Sequence changes in a nanobody designed against SUS1

The target was the transcription and mRNA export factor SUS1 from Pichiaceae.

Target sequence: MSDLYEKIQGELVSSGKYKEIYNLLETELRNSGWYDNFLNLTIDTVEGTPDSDLQFGKLVNMLQDKGIESVPDEVKVKVLQKIAQFLDDVVE

Starting nanobody, numbered sequentially along the chain: QVQLQESGGGLVQAGGSLRLSCAKSGRIAIPLIMGWFRQAPGKEREFVAAIMRSSGITNYADSVKGRFTILRDKGMNTAYLQMNSLEPEDTAVYYCAALVLDILANSMDLFWGQGTQVTVSS

Predicted structure:
Amino acid sequence: MSDLYEKIQGELVSSGKYKEIYNLLETELRNSGWYDNFLNLTIDTVEGTPDSDLQFGKLVNMLQDKGIESVPDEVKVKVLQKIAQFLDDVVE
Amino acid sequence: QVQLQESGGGLVQAGGSLRLSCAKSGRIAIPLIMGWFRQAPGKEREFVAAIMRSSGITNYADSVKGRFTILRDKGMNTAYLQMNSLEPEDTAVYYCAALVLDILANSMDLFWGQGTQVTVSS
């Protein structure tokens, strides 16, 4: 774990910016359709049949197997830009 | 390091209840999905329940539907598993898991707790 990543995490907590970064990420995941795909699959499987847990578990495994690549680049860029903007405000 | 910390396990009589808690601690990273798995002796780890942190949508294994409820707190860091009408077949080590997104580390990984023993006596 790099010292830089730990320092950035600490600054986000101490400054209160963590919540803003979280809200941006959630908003952008929804806007990209990522959450909508997951939500639709989950609703269909949870309310539909006895096999609903298999579909949810399958989705979790797919996300784990793909890792960060499942998150659209546009979402990553927007979140990283916001973090960079914060760091410019804190570090002169 | 992201750490998941389970609590609430123990010994309970059949028909009883337990509430497990899972708290994410350490670094700040976003738990997109939190859930519970269990492993009885000689068996493979099996899915029990999961919740999407943002929407609150839940999913359960058929074997626990109607008896177990996964809940979240309003914060970002804690999920609960309320286990009612416990049966000896529920005896297992229960593991918390979280799919955690860390944009700074460019990672989305599944993290596991160390497990907490639940024993249901007849």

All structures and binding effects described here were model predictions, and experiments might show otherwise.

Mutant 1. Predicted binding after the change of Leu104 to Asn was far weaker. In the starting design, this CDR3 leucine lay against Tyr5 and Ile8 on a target helix, whereas the mutant could not be placed reliably on the target. Asparagine is similar in size but polar, so its amide probably suited that hydrophobic surface poorly. The starting design remained the parent.

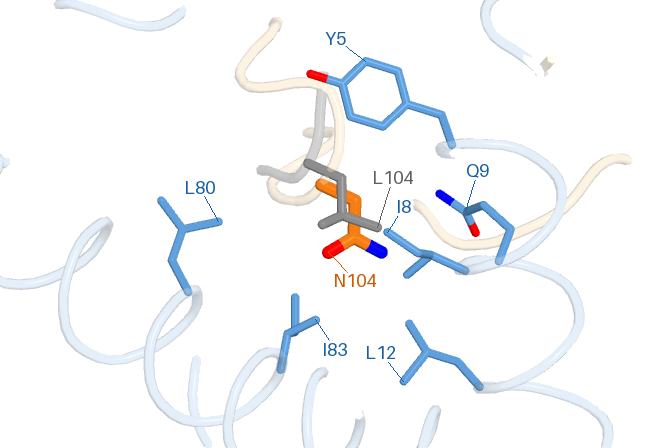
Leu104 to Asn, overlaid on the parent's pose, with the old side chain gray, the new one orange, and target residues including Tyr5 and Ile8 blue. Here and below, any dashes link polar atoms that lie close in one sampled model; the text goes by what most predictions agree on, which may be fewer bonds.

Mutant 2. With Ile30 to Asp in CDR1 and Leu101 to Asp in CDR3, the computed affinity for the target fell. Ile30 had rested on target Tyr22 and Leu25, and Leu101 on target Val71. The mutant gave no dependable structure of the complex. Burying carboxylates against these largely nonpolar residues was likely to be costly, although the two effects could not be separated. Neither change was kept.

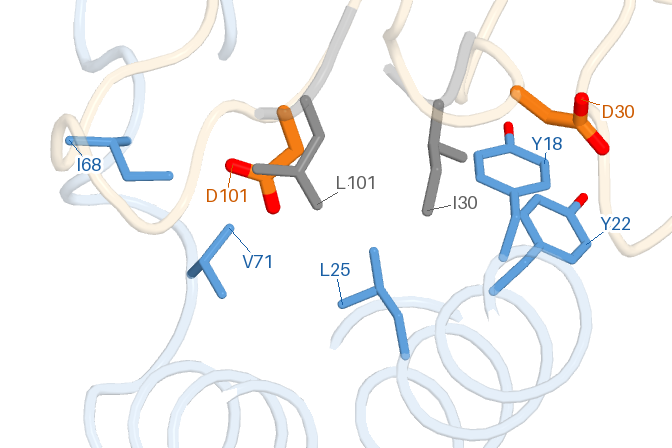
Ile30 to Asp and Leu101 to Asp, overlaid on the parent's pose, near target Tyr22, Leu25 and Val71.

Mutant 3. Adding Asp102 to Phe and Ser107 to Lys, both in CDR3, was expected to make binding much weaker. The original residues had only grazed target Gln9 and Ile68, respectively, and the mutant's binding mode was uncertain. Such light contacts did not explain so large a loss; one or both larger side chains may have crowded the loop. The parent was retained.

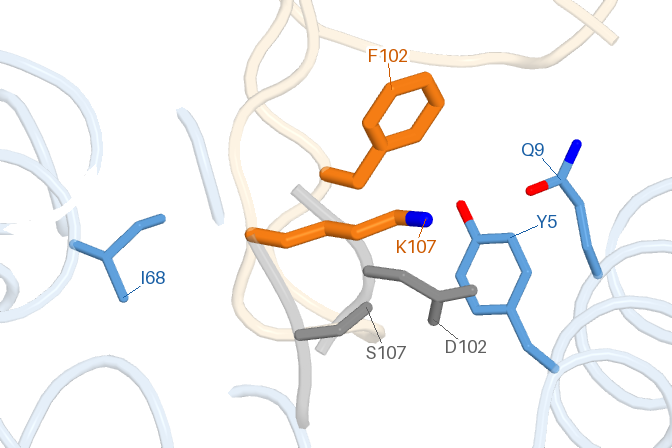
Asp102 to Phe and Ser107 to Lys, with target Tyr5, Gln9 and Ile68.

Mutant 4. After Ser54 to Phe in CDR2 and Leu104 to Ala in CDR3, the modelled affinity was lower. Ser54 had contacted target Tyr35, and Leu104 target Tyr5 and Ile8; the new contacts could not be assigned with confidence. Alanine would cover less of the hydrophobic patch than leucine did, but the bulky phenylalanine may also have contributed. Both changes were discarded.

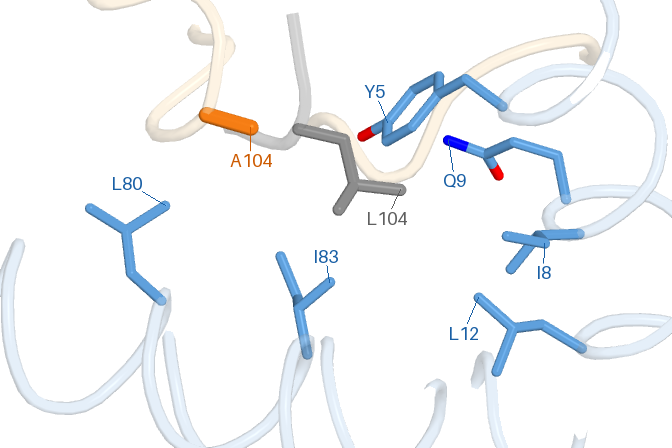
Leu104 to Ala, with target Tyr5, Ile8, Leu80 and Ile83.

Mutant 5. The Ser54 to Gln mutant's predicted affinity increased greatly. Glutamine kept this CDR2 position against target Tyr35 and added a hydrogen bond to target Glu26, presumably because its longer side chain could reach the carboxylate. Elsewhere, binder Ile33 and Met52 met target Leu59, and binder Tyr60 gained a backbone hydrogen bond with target Ser52. The salt bridge from binder Arg27 to target Glu6 was lost. This mutant became the parent.

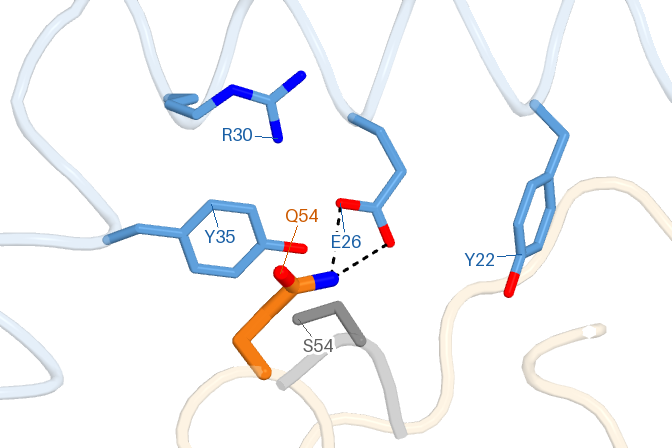
Ser54 to Gln, with target Tyr22, Glu26, Arg30 and Tyr35.

Mutant 6. The predicted consequence of Ile30 to Arg in CDR1 and Asn59 to Asp in CDR2 was greatly weakened binding. Ile30 had adjoined target Tyr22, Leu25 and Glu26, while Asn59 lay against target Ser52 and Phe56. No convincing arrangement of the mutant complex emerged. Each change put a charge beside nonpolar side chains, and any attraction between arginine and target Glu26 apparently did not compensate. Neither was carried forward.

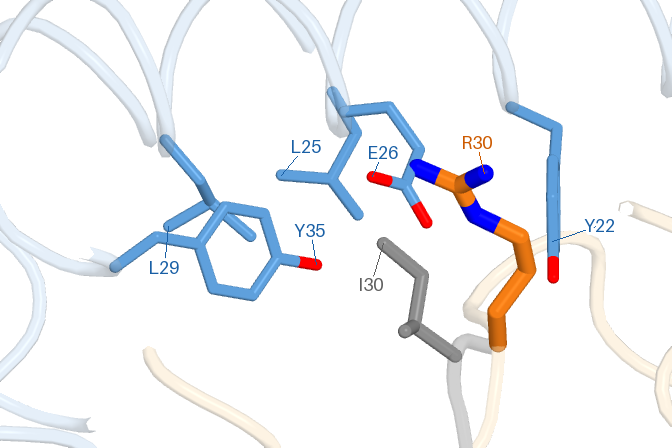
Ile30 to Arg, overlaid on the parent's pose, near target Tyr22, Leu25 and Glu26.

Mutant 7. Computed binding after Arg27 to His in CDR1 and Leu110 to Gly in CDR3 was stronger. Arg27 had only brushed target Gln9, Tyr18 and Tyr22. Histidine settled against target Tyr5 and Gln9, with a hydrogen bond to Glu6 and a backbone hydrogen bond to Tyr18. Binder position 110 stayed peripheral, exchanging slight contact with target Gln64 for slight contact with Phe56 and Val60. Among other adjustments, binder Ile28 gained a backbone hydrogen bond to target Gln9, and binder Ala97 replaced Ala50 against target Phe56. The compact, polar ring plausibly fitted this helical surface better than arginine, but neither change was tested alone. Both entered the new parent.

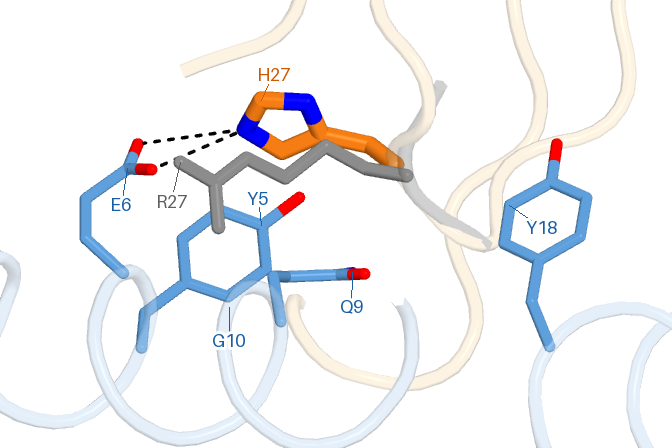
Arg27 to His, with target Tyr5, Glu6, Gln9 and Tyr18.

Mutant 8. With Gly26 to Ala in CDR1, the predicted affinity fell sharply. Glycine had lightly touched target Val13 and Tyr18, whereas alanine made no consistent contact; binder Leu99 meanwhile gained contact with target Leu63. These differences did not account for the loss. The loop may have needed a backbone conformation that glycine adopts more readily, and Gly26 was retained.

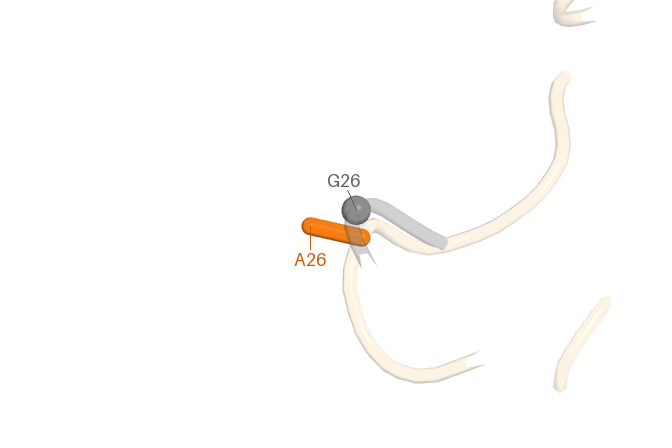
Gly26 to Ala, with the parent overlaid on the new pose and no target residue near enough to be drawn.

Mutant 9. Changing Ile30 to Ser in CDR1 was expected to make binding far weaker. Isoleucine had packed against target Tyr22, Leu25 and Glu26, and with serine the binder had no well-defined placement. Unlike the earlier charged replacements, this change was made alone, and it suggested that the site needed nonpolar bulk as well as neutrality. The parent was unchanged.

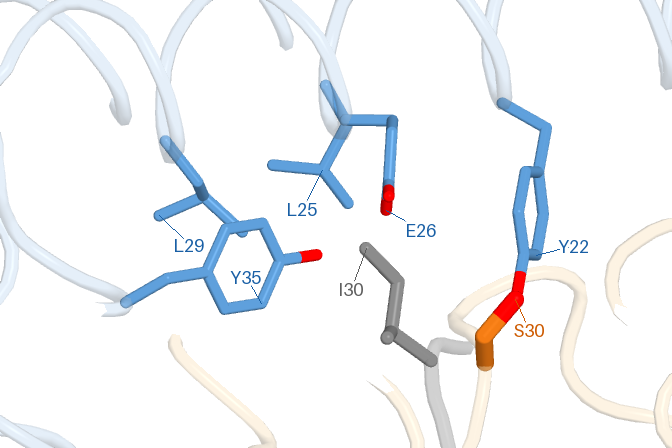
Ile30 to Ser, overlaid on the parent's pose, near target Tyr22, Leu25 and Glu26.

Mutant 10. After Leu101 to Phe in CDR3, the computed affinity was much lower. Leucine had sat among target Leu29, Trp34 and Val71; phenylalanine kept Leu29 and Val71 but traded Trp34 for Leu25. In CDR1, His27 lost contact with target Tyr5, and Ile28 lost its backbone hydrogen bond to target Gln9. The ring, although hydrophobic, probably had an unsuitable shape and disturbed the neighbouring loop. It was not kept.

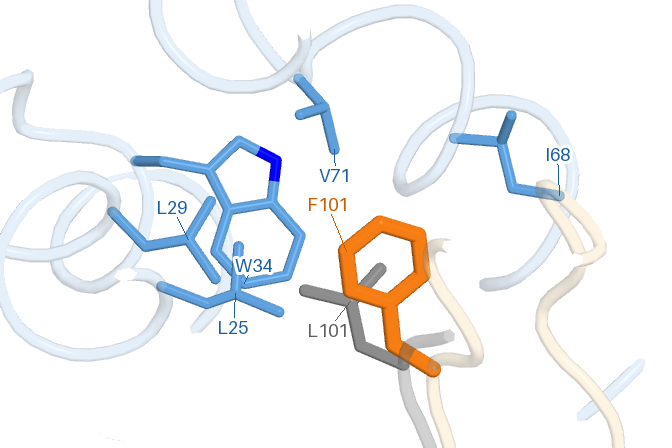
Leu101 to Phe, with target Leu25, Leu29, Trp34 and Val71.

Mutant 11. For the mutant combining Ser55 to Thr in CDR2 and Leu104 to Phe in CDR3, predicted affinity decreased. Serine had rested against target Leu39, which threonine scarcely reached. Phenylalanine preserved the leucine's contacts with target Tyr5 and Ile8, lost Gln9, and extended to Leu80 and Ile83. Reaching more hydrophobic residues thus brought no net benefit in this pairing, though either change could have caused the decline. Both were dropped.

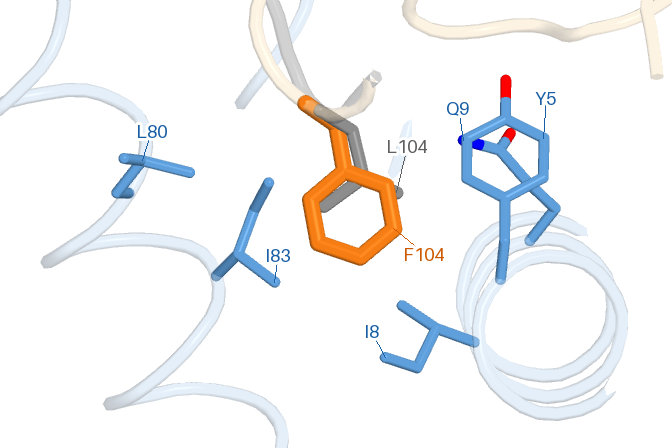
Leu104 to Phe, with target Tyr5, Ile8, Gln9, Leu80 and Ile83.

Mutant 12. The modelled consequence of Ile30 to Met in CDR1 and Ala98 to Phe in CDR3 was strengthened binding. Methionine stayed against target Tyr22 and Leu25 but left Glu26, while Phe98, like alanine, only skimmed target Phe56. Target Tyr22 gained a hydrogen bond with binder Lys24 and backbone hydrogen bonds with binder His27 and Ala29. Binder Gln1, His27 and Leu101 lost interactions with target Glu6, Tyr5 and Leu29, respectively. Flexible, nonpolar methionine may have let CDR1 settle around the tyrosine, although its contribution was not isolated. The double mutant became the parent.

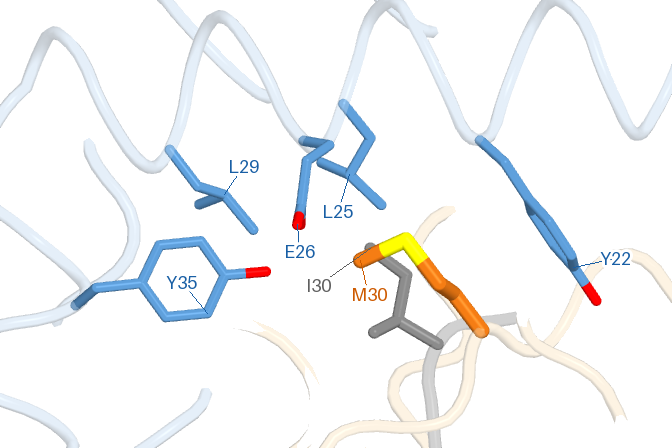
Ile30 to Met, with target Tyr22, Leu25 and Glu26.

Mutant 13. Predicted binding after Met108 to Gly in CDR3 was stronger. Methionine had lain against target Trp34, Gly67 and Ile68, whereas glycine made only marginal contact with Leu63 and Gln64. However, binder Pro31 now met target Tyr22, binder Leu32 met target Leu63, and framework Phe47 formed a backbone-to-backbone hydrogen bond with target Asp51. Removing the side chain may have allowed closer seating elsewhere, outweighing the local loss. This mutant became the parent.

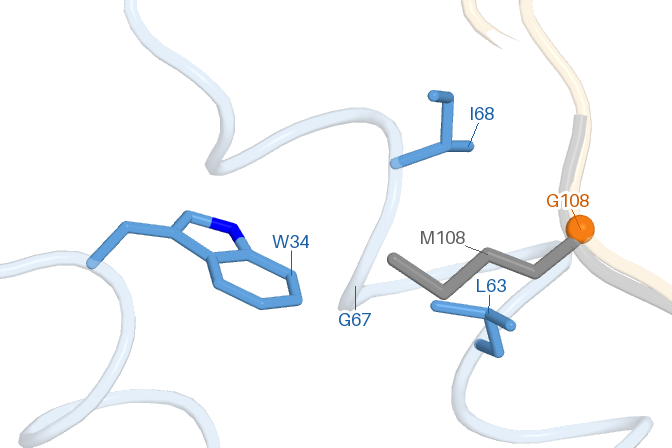
Met108 to Gly, with target Trp34, Leu63, Gly67 and Ile68.

Mutant 14. With Asn106 to Ser in CDR3, the modelled affinity fell. Asparagine had contacted target Ile68 and hydrogen-bonded to target Lys76; serine hardly engaged either, probably because it was too short. Binder Leu101 gained contact with target Ile68, but binder Pro31 left target Tyr22, and target Asp53 lost both its packing with framework Phe37 and its salt bridge with framework Arg45. Asn106 was retained.

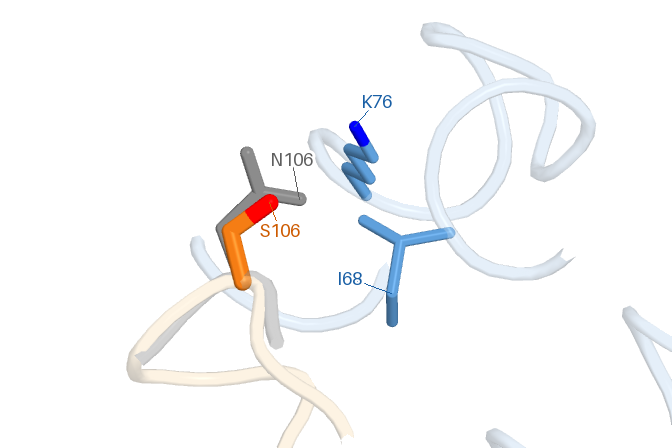
Asn106 to Ser, with target Ile68 and Lys76.

Mutant 15. Changing Ile28 to Val in CDR1 was expected to leave binding about the same. Isoleucine had touched target Tyr5, Gln9, Leu12, Tyr18 and Ile21. The smaller valine kept only the packing against Leu12 and the backbone hydrogen bond to Gln9, suggesting that the wider contacts of isoleucine added little. With no clear gain, the parent stayed as it was.

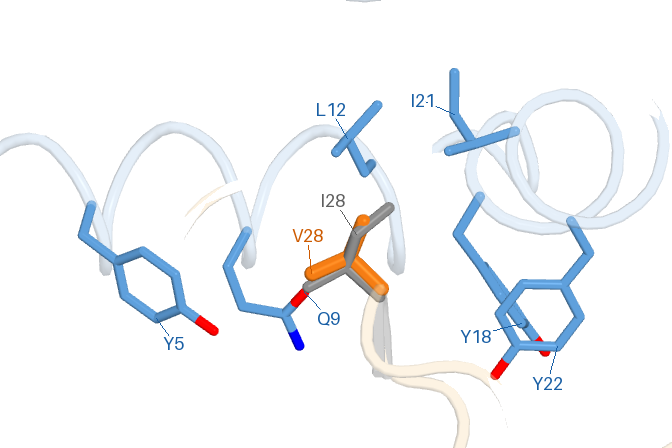
Ile28 to Val, with target Tyr5, Gln9, Leu12, Tyr18 and Ile21.

Mutant 16. After Leu101 to Val in CDR3, the predicted affinity was far lower. In this parent, leucine made only glancing contacts with target Leu25, Leu29, Leu63 and Ile68. With valine the binder shifted, bringing Val101 against target Phe38, Leu32 against target Tyr35, and Ile33 against target Leu39 and Thr42. Binder Lys24 and His27 lost their hydrogen bonds to target Tyr22. Together with the phenylalanine mutant, this suggested that leucine's particular shape helped to position the binder. The change was discarded.

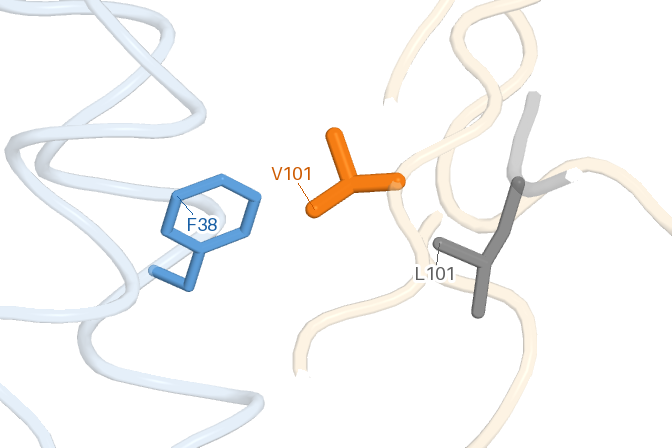
Leu101 to Val, with the parent overlaid on the new pose, beside target Phe38.

Mutant 17. The Gln54 to Ile mutant's computed affinity decreased. Both residues at this CDR2 position lay against target Glu26 and Tyr35, and isoleucine added a backbone hydrogen bond to target Arg30. Binder Ser55 and Asp109 gained hydrogen bonds to target Tyr35 and Gln64, respectively, but binder Arg45 lost its salt bridge to target Asp53, and Asn106 its packing against target Ile68. This mixed exchange offered no clear explanation, although a polar amide may have suited the charged surroundings better. Gln54 was kept.

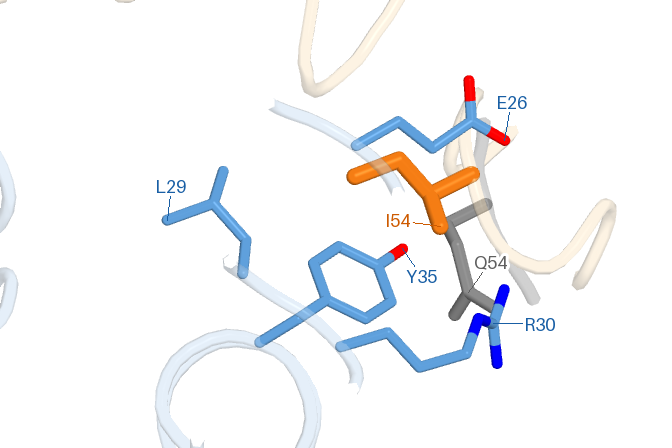
Gln54 to Ile, with target Glu26, Leu29, Arg30 and Tyr35.

Mutant 18. The predicted consequence of Ser107 to Thr in CDR3 was essentially preserved binding. Serine had just reached target Ile68, and threonine made similarly faint contacts with Gln64 and Ile68. This peripheral position seemed to accommodate an extra methyl group without benefiting from it, and the change was not carried forward.

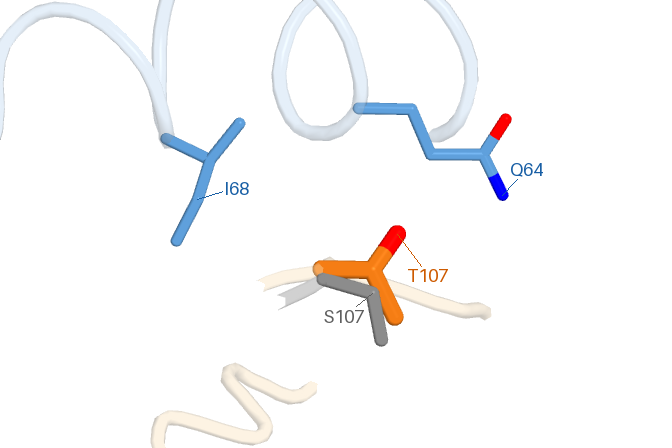
Ser107 to Thr, with target Gln64 and Ile68.

The best design overall was mutant 13, which carried Arg27 to His, Ile30 to Met, Ser54 to Gln, Ala98 to Phe, Met108 to Gly and Leu110 to Gly. It was predicted to bind far better than the starting nanobody, and its interface was modelled with confidence.

Final sequence: QVQLQESGGGLVQAGGSLRLSCAKSGHIAMPLIMGWFRQAPGKEREFVAAIMRQSGITNYADSVKGRFTILRDKGMNTAYLQMNSLEPEDTAVYYCAFLVLDILANSGDGFWGQGTQVTVSS

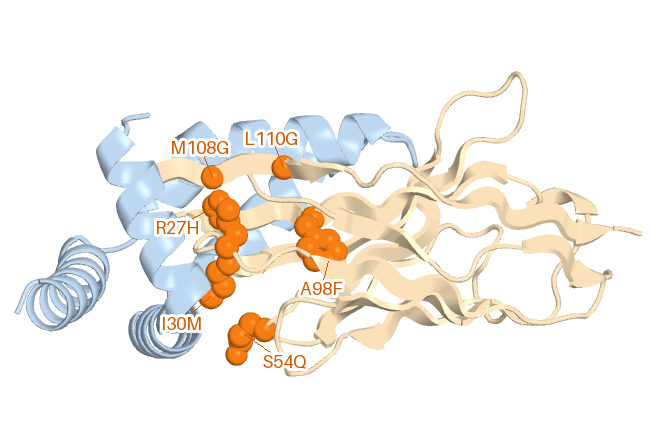
The final complex, with the target pale blue, the binder pale orange, and side chains differing from the start shown as orange spheres.

Overall, the predictions favored well-fitted nonpolar side chains on the target helices, bordered by hydrogen bonds. In CDR1, this meant methionine or isoleucine at position 30 against target Tyr22 and Leu25, isoleucine or valine at 28 against target Leu12, and glycine at 26, with His27 beside target Gln9 as part of a favorable pair of changes. In CDR3, they favored leucine at 101, leucine at 104 against target Tyr5 and Ile8, and glycine over methionine at 108. Amides were preferred at 54, beside target Glu26 and Tyr35, and at 106, beside target Lys76. The final model also relied on positions that were never varied: binder Leu32 and Leu99 covered target Phe38 and Leu63, framework Phe37 and Trp112 met target Phe56, and binder Arg45 and Arg53 paired with target Asp53 and Glu26, respectively. The predictions argued against polar or charged replacements at binder positions 30 and 104, a larger or smaller residue at 101, a shorter one at 106, and an added side chain at 26.